Binder variants against holo-[acyl-carrier-protein] synthase

The target was holo-[acyl-carrier-protein] synthase from a Syntrophomonadaceae bacterium.

Target sequence: MIGIDLIEIERLKAAMLRTGRFKTRVFTPDEISYCESKANPYQSFAARFAAREAFRKLHPSFTAGIQYHEVEVAVGPEGRPFFKLHGEALVRVEKLNIGHIDLSLSHAGDYAMAAAVAVVEYKGG

Starting minibinder: SSELEKELKKLEKENEETAKEIQKKLKKLKKLMKKADDDDDDDDDDDDDDEDDADKKIKAMFKTLRKLAKKYNKQQEEIFILKAALS

Predicted starting complex, target first:
């Protein structure tokens, strides 16, 4: 399964600046702390928003009923991003027997992009 | 049946080709995004209206990638069904 998303960084920035609640509704405290430590925080925020949209595009059962905070982007060793899933997002991934989701983030110029790749493990066979 | 096995092999090959095309276009998209980030304008460049063209190319490439990703996911679903029928 593959999900991809592209977002204009300035559109996300405008949404975040228009209402102070957007940031805290969409991103976890750990994500906010990480992104705000960067010289250009809106690039990092936009990439993480694109990651959430890429996740939703992996499977039809992910399109609704999953809150933004449930699809957290964490940073592992050497700065590699990965999904830290919570709540319903985690339950649905487990129900589909998804063993791993690879996440790639990029930003350059006016755009941020995310690509998510999931492999379903066929149980019993 | 051998017809289902033949269909499965054909579909697996098509799915691999779709994955390769996705990887190729993702690499191109990243290059287009990086080229648009380059604000170094050569004085003798012939395409000073390129910012709108670069934006259109990025969006068009992404639209193609989304179509390919949907195709890949549909092929994966069909492969899963065929494998279950053969097991």
């Amino acid at each position: 399964m593959i999900g991809i998303d592209l977002i204009e960084i300035e559109r996300l920035k405008a949404a975040m600046l228009r209402t102070g609640r957007f940031k805290t509704r969409v991103f976890t405290p750990d994500e906010i702390s990480y992104c705000e430590s960067k010289a250009n925080p809106y690039q990092s925020f936009a990439a993480r928003f694109a990651a959430r949209e890429a996740f939703r595009k992996l499977h039809p059962s992910f399109t609704a009923g999953i809150q933004y905070h449930e699809v957290e982007v964490a940073v592992g060793p050497e700065g590699r991003p990965f999904f830290k899933l919570h709540g319903e997002a985690l339950v649905r991934v487990e129900k589909l027997n998804i063993g791993h989701i690879d996440l790639s983030l990029s930003h350059a110029g006016d755009y941020a992009m995310a690509a998510a790749v999931a492999v379903v493990e066929y149980k019993g066979g | 049946s051998s017809e289902l096995e033949k269909e499965l092999k054909k579909l697996e090959k098509e799915n691999e080709e779709t994955a390769k095309e996705i990887q190729k276009k993702l690499k191109k998209l990243k290059k287009l995004m990086k080229k648009a980030d380059d604000d170094d304008d050569d004085d003798d460049d012939d395409d000073d209206d390129d910012e709108d063209d670069a934006d259109k190319k990025i969006k068009a490439m992404f639209k193609t990638l989304r179509k390919l990703a949907k195709k890949y996911n549909k092929q994966q679903e069909e492969i899963f069904i065929l494998k279950a029928a053969l097991s």

Nothing was measured experimentally; all structures and binding effects are computational predictions.

The first variant carried the binder edits L26→Y/F62→P. It was predicted to hurt binding badly, and no reliable complex emerged. L26, in the binder's first helix, had rested on target M113, while F62, in the second, had covered target I4, D5 and L6. Proline removes the aromatic ring and disrupts helices, making it the likelier culprit.

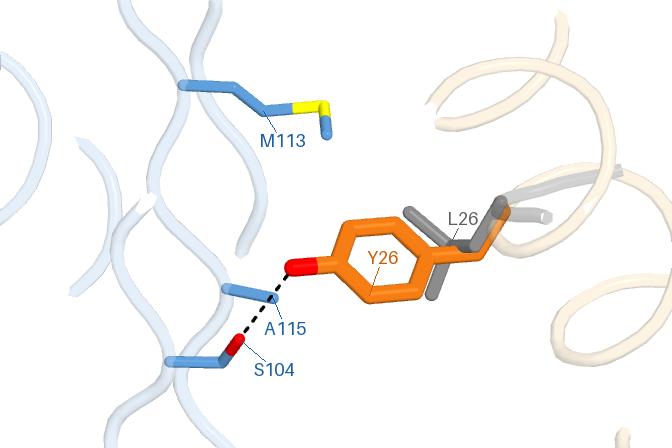
L26→Y near target S104, M113 and A115, with the old side chain gray, the new one orange and target residues blue. These views use one predicted model apiece and draw its polar contacts as dashes; a bond that most other predictions lack is treated as absent in the text.

In the presence of M33→Y/Y72→W, predicted binding appeared greatly diminished relative to the start. M33 had fitted against target H107, Y111 and M113, and Y72 against target M1 and I2. The variant could not be placed with confidence, perhaps because a larger, rigid ring crowded one or both sites.

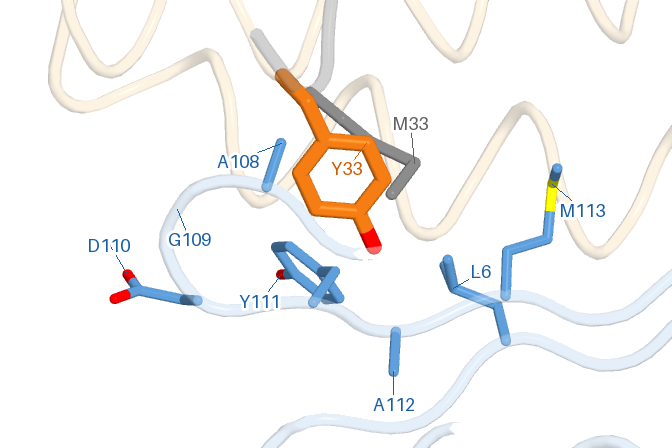
M33→Y laid onto the earlier pose, near target L6 and A108 through M113.

Consider K59→A/R66→K. Relative to the start, predicted affinity was sharply lowered, and the binding mode became uncertain. Alanine removed the charge that had paired K59 with target E8. R66 had lain against target K57 despite their like charges, and lysine would keep that repulsion while offering less surface.

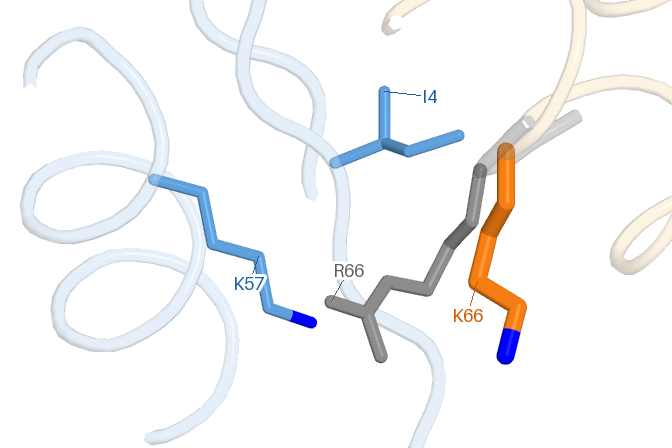
R66→K beside target I4 and K57.

For binding to the target, D37→L/I58→V/A69→M/N73→Y was predicted to be very harmful, leaving no dependable pose. D37 and N73 had hydrogen-bonded to the backbone of target G109 and I2, respectively. I58 had leaned on target Y111, and A69 on target I2. Lost polar anchoring or added bulk near I2 could have been responsible.

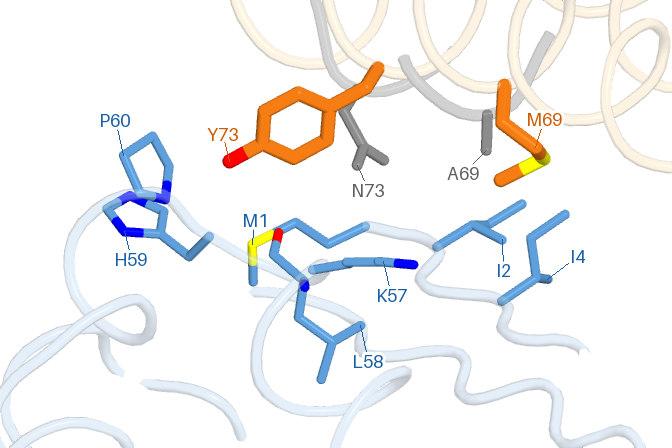
N73→Y/A69→M laid onto the earlier pose, near target M1, I2, I4 and K57 through P60.

Next came K30→E/K34→I/D55→A/F62→P. It was computed to hurt binding severely. K30 had contacted target M113, K34 had grazed target A108, and D55 had hydrogen-bonded to target Y111. No credible complex formed, as in the earlier variant with proline at 62, which again suggested a damaged second helix.

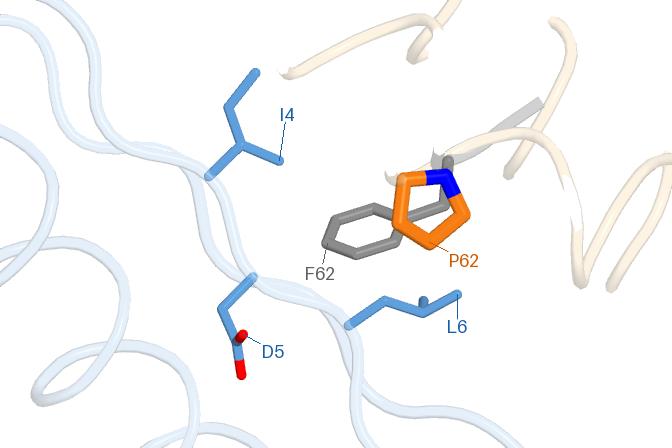
F62→P beside target I4, D5 and L6.

With K59→R/Y72→D, modelled binding appeared much weaker, and the binder's placement was unresolved. Arginine kept the positive charge that had paired with target E8. Aspartate was the harsher substitution, putting a small charged group where a ring had covered the nonpolar target residues M1 and I2.

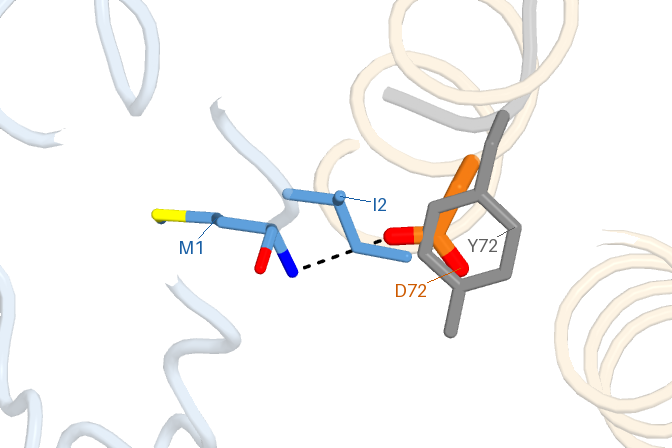
Y72→D beside target M1 and I2.

Consider L26→K/F62→Y/L65→V/Y72→G. Expected affinity fell far below that of the start, with no trustworthy pose. Lysine brought charge to the contact with target M113, valine shortened the reach toward target I4, and glycine removed the cover over target M1 and I2. Tyrosine merely added a hydroxyl to the ring over target I4, D5 and L6, so the other edits seemed more suspect.

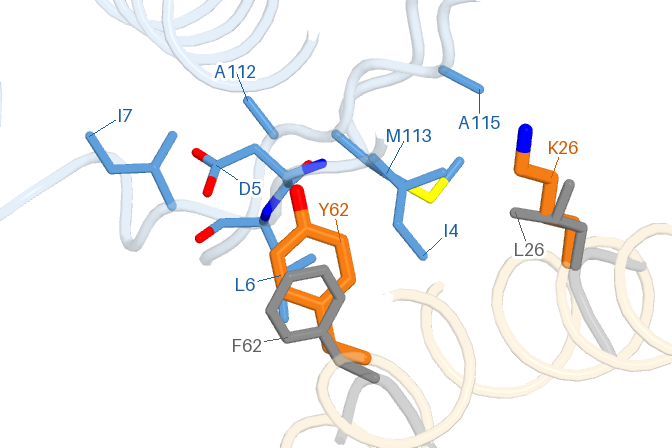
F62→Y/L26→K laid onto the earlier pose, near target I4 through I7, A112, M113 and A115.

For binding, L29→D/M33→Y/F62→W/A84→G was predicted to be highly damaging, and docking was inconclusive. L29 and M33 had shared target M113, a poor partner for a charged aspartate. The larger rings at 33 and 62 may also have fitted badly, whereas A84 had only brushed target Y122.

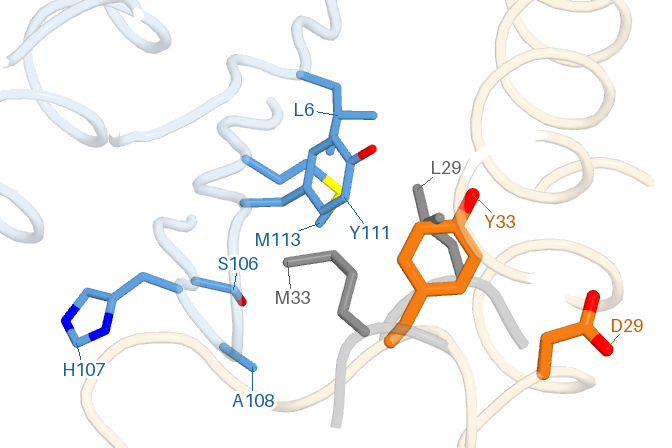
M33→Y/L29→D laid onto the earlier pose, near target L6, S106, H107, A108, Y111 and M113.

The next variant was K30→M/D37→E/D55→R/F62→G. It was predicted to hurt binding, though a pose survived. R55 formed a salt bridge with target D110 in place of the hydrogen bond to target Y111. E37 stayed against target A108 and G109 without the backbone hydrogen bond. M30 left target M113, G62 hardly reached target L6, and binder R66 lost its packing on target K57. The lost packing, especially the ring at 62, probably outweighed the new charge pair.

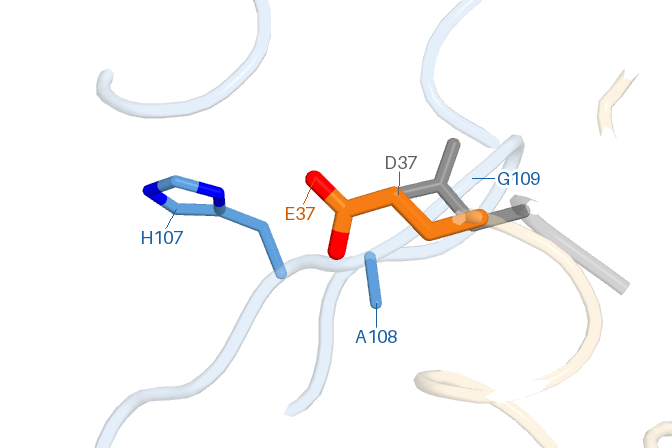
D37→E beside target H107, A108 and G109.

In the presence of L29→Y/L65→F/F80→Y/S87→I, computed binding appeared drastically diminished, with no settled orientation. L29 and L65 had met target M113 and I4, respectively, where aromatic rings may have been too bulky. F80 had rested on target Y122, which S87 scarcely touched.

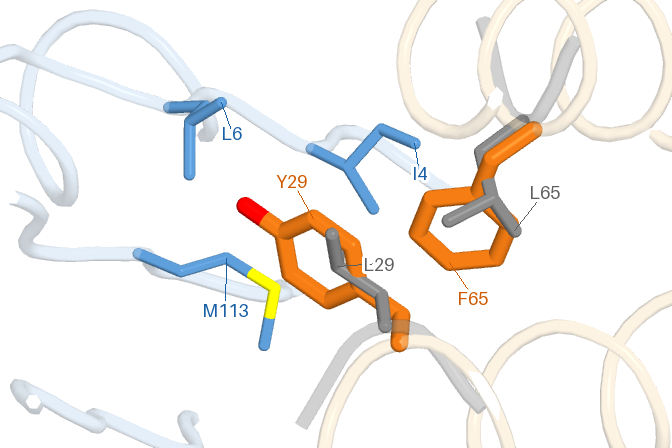
L29→Y/L65→F laid onto the earlier pose, near target I4, L6 and M113.

Consider D40→Q/F62→Y. Relative to the start, predicted affinity was raised, and this variant became the current lead. Y62 kept the packing on target I4, D5 and L6 and added hydrogen bonds to target D5 and K57. D40 had made no lasting contact, whereas neutral Q40 hydrogen-bonded to the acidic target D110. Either edit could have supplied the gain, and the earlier failure containing Y62 now looked more likely due to its companion edits.

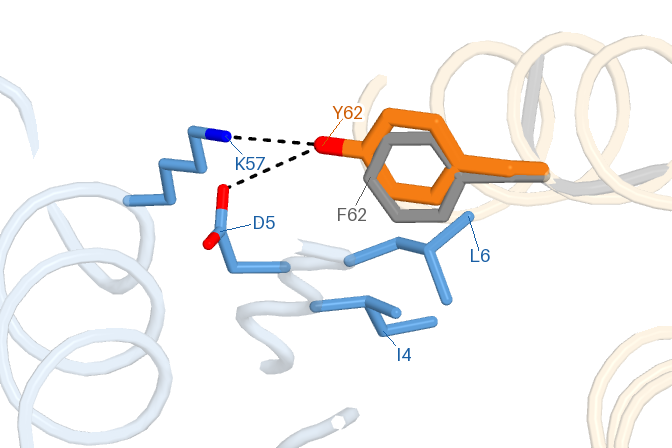
F62→Y beside target I4, D5, L6 and K57.

For binding, Y62→W/A69→G was predicted to be very harmful compared with the current lead, and yielded no convincing complex. Tryptophan enlarged the ring and removed the hydroxyl that could reach target D5 and K57. A69 had only light contact with target I2 and I4, but glycine may have loosened the helix.

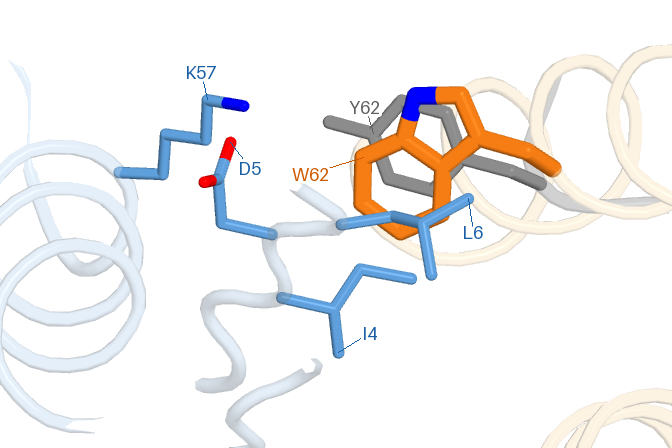
Y62→W beside target I4, D5, L6 and K57.

Then came A36→L/D55→R. It left predicted binding essentially unchanged and was not kept. L36 reached target Y111, where alanine had made no steady contact. R55 traded the hydrogen bond to that tyrosine for packing against it and a salt bridge with target D110. These favorable-looking contacts did not explain the flat result.

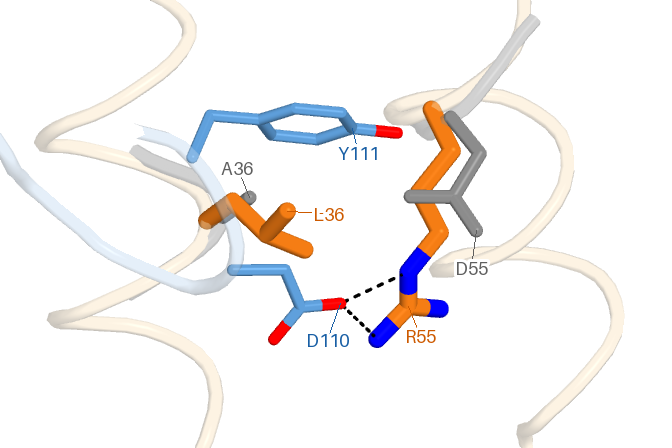
D55→R/A36→L beside target D110 and Y111.

With L26→I/D37→E/D55→Y/Q76→N, modelled binding appeared far weaker than for the current lead, and no pose was dependable. L26 had spanned target I4 and M113, where branched isoleucine might fit differently. D37 and D55 had hydrogen-bonded to target G109 and Y111, respectively, and Q76 had skimmed target M1. No single cause could be separated.

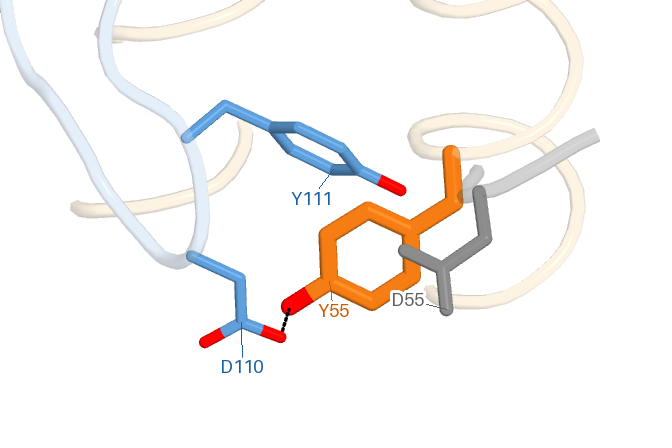
D55→Y beside target D110 and Y111.

Consider K34→E/K59→R/Y62→K/N73→R. Relative to the current lead, predicted affinity was greatly lowered, and the interface could not be resolved. Lysine replaced the ring at 62 with a positive charge near target K57, and bulky arginine replaced the asparagine that had bonded to the backbone of target I2. The edits facing target A108 and E8, at 34 and 59, seemed milder.

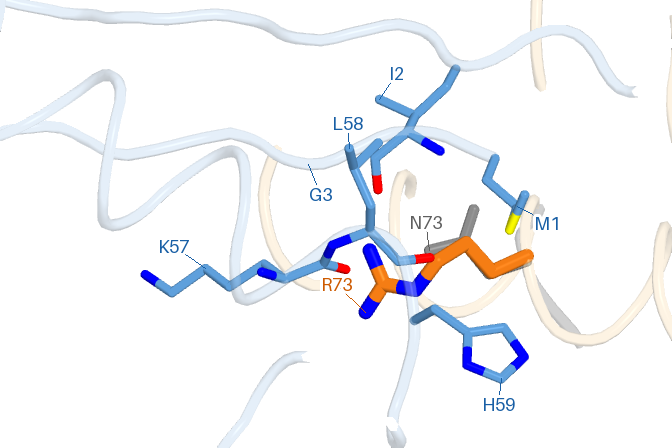
N73→R laid onto the earlier pose, near target M1, I2, G3, K57, L58 and H59.

For binding to the target, A19→G/K34→Q/D37→A/D55→R was predicted to be beneficial, and all four edits entered the current lead. R55 formed salt bridges with both target E8 and D110, replacing an acid that had hydrogen-bonded to target Y111. A37 kept target A108 but lost the bond to target G109, while G19 and Q34 contributed little or no contact. Better charge matching was a plausible reason, although R55 had appeared earlier without a net gain.

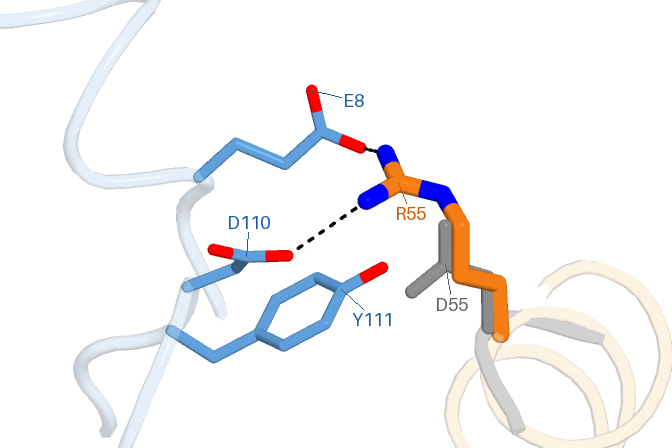
D55→R beside target E8, D110 and Y111.

The following variant was M33→H/Y62→K. It was computed to hurt binding heavily against the current lead, giving no reliable placement. Histidine put a rigid, polar ring where flexible methionine had nestled against target H107, Y111 and M113. Lysine again removed the aromatic cover from target I4, D5 and L6.

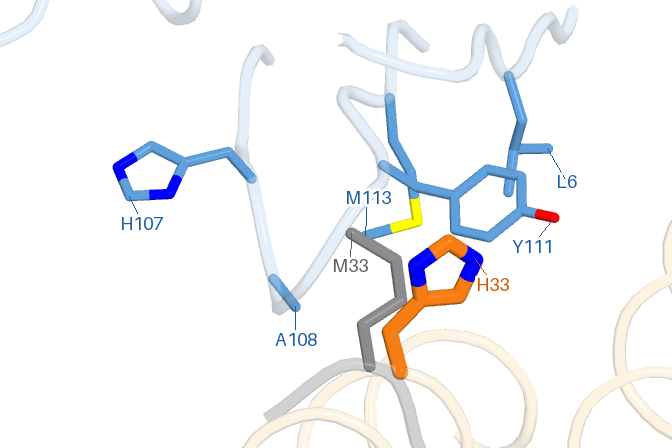
M33→H beside target L6, H107, A108, Y111 and M113.

In the presence of I22→V/A36→L/A37→E/A84→R, predicted binding appeared enhanced, making this the current lead. L36 lay across target G109, D110 and Y111, and E37 restored the hydrogen bond to the backbone of target G109. V22 kept target I2, and R84 made no stable contact. Binder M33 and A69 gained packing on target S106 and I2, respectively, while binder R55 and K59 both lost their salt bridges to target E8. A closer grip on the target's G109–D110 loop may have compensated, though neither L36 nor E37 had brought a net gain in earlier combinations.

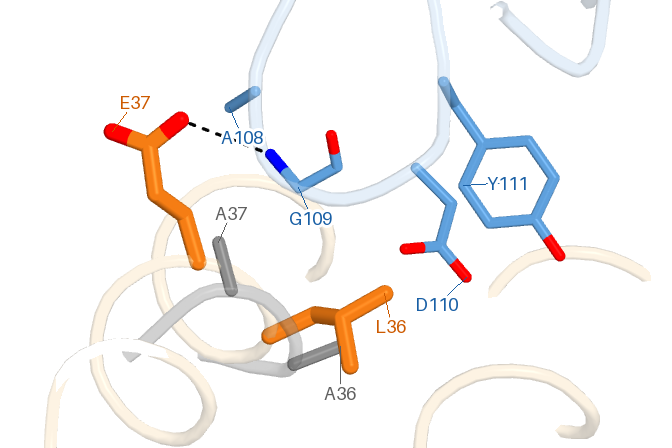
A37→E/A36→L beside target A108, G109, D110 and Y111.

Consider L29→K/L36→G/K59→M/Y62→I. Expected affinity dropped far below that of the current lead, with no well-defined complex. The edits placed a charge against target M113, stripped the leucine from the target's loop, and removed the ring and its hydrogen bond to target K57. K59 by then hardly touched target E8 or Y111, so its replacement probably mattered least.

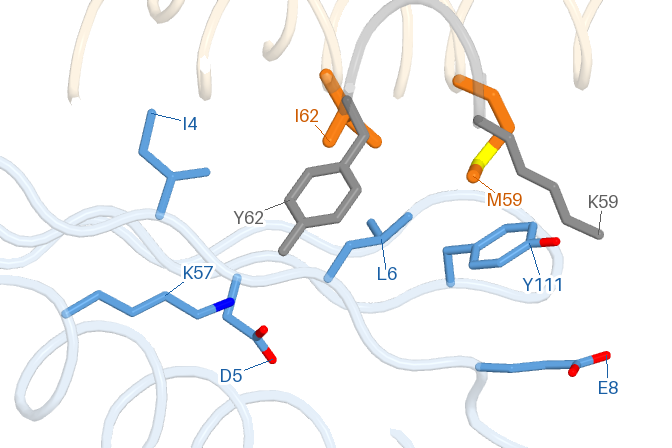
Y62→I/K59→M beside target I4, D5, L6, E8, K57 and Y111.

The best design overall carried A19→G/I22→V/K34→Q/A36→L/D37→E/D40→Q/D55→R/F62→Y/A84→R. It was predicted to bind far better than the start, through a confidently modelled interface.

Final sequence: SSELEKELKKLEKENEETGKEVQKKLKKLKKLMQKLEDDQDDDDDDDDDDEDDARKKIKAMYKTLRKLAKKYNKQQEEIFILKRALS

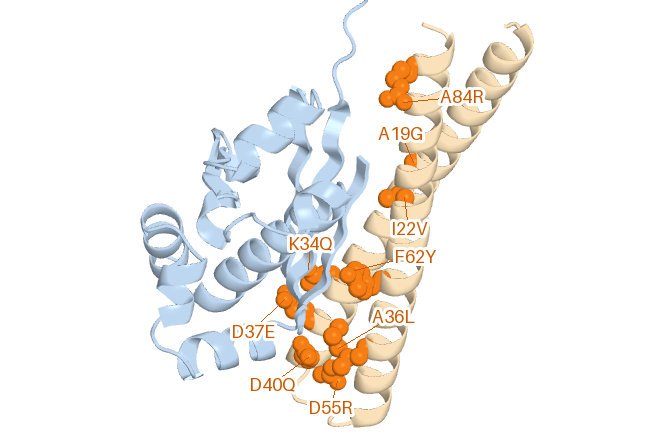
The final complex, with the target pale blue, the binder pale orange and side chains that differ from the start as orange spheres.

The predictions favored a mostly nonpolar binder face over the target's strands. Binder L26, L29 and flexible M33 gathered around target M113, with K30 also bonding to target S104. Binder L65 covered target I4, and V22, small A69 and aromatic Y72 met target I2. Binder I58 and F80 rested on target Y111 and Y122, respectively. At binder position 62, tyrosine combined packing on target I4, D5 and L6 with a hydrogen bond to target K57.

Around this core, the predictions favored hydrogen bonds from binder N73 and E37 to the backbone of target I2 and G109, a leucine at 36 against the target's loop, and neutral Q40 and positive R55 facing target D110. Salt bridges to target E8 appeared dispensable.

The predictions argued against charges at binder positions 26, 29 and 72, rings at 29, 33 and 65, bulky replacements for N73, and anything tried at 62 other than phenylalanine or tyrosine. Every variant combined several edits, so these preferences remain inferences.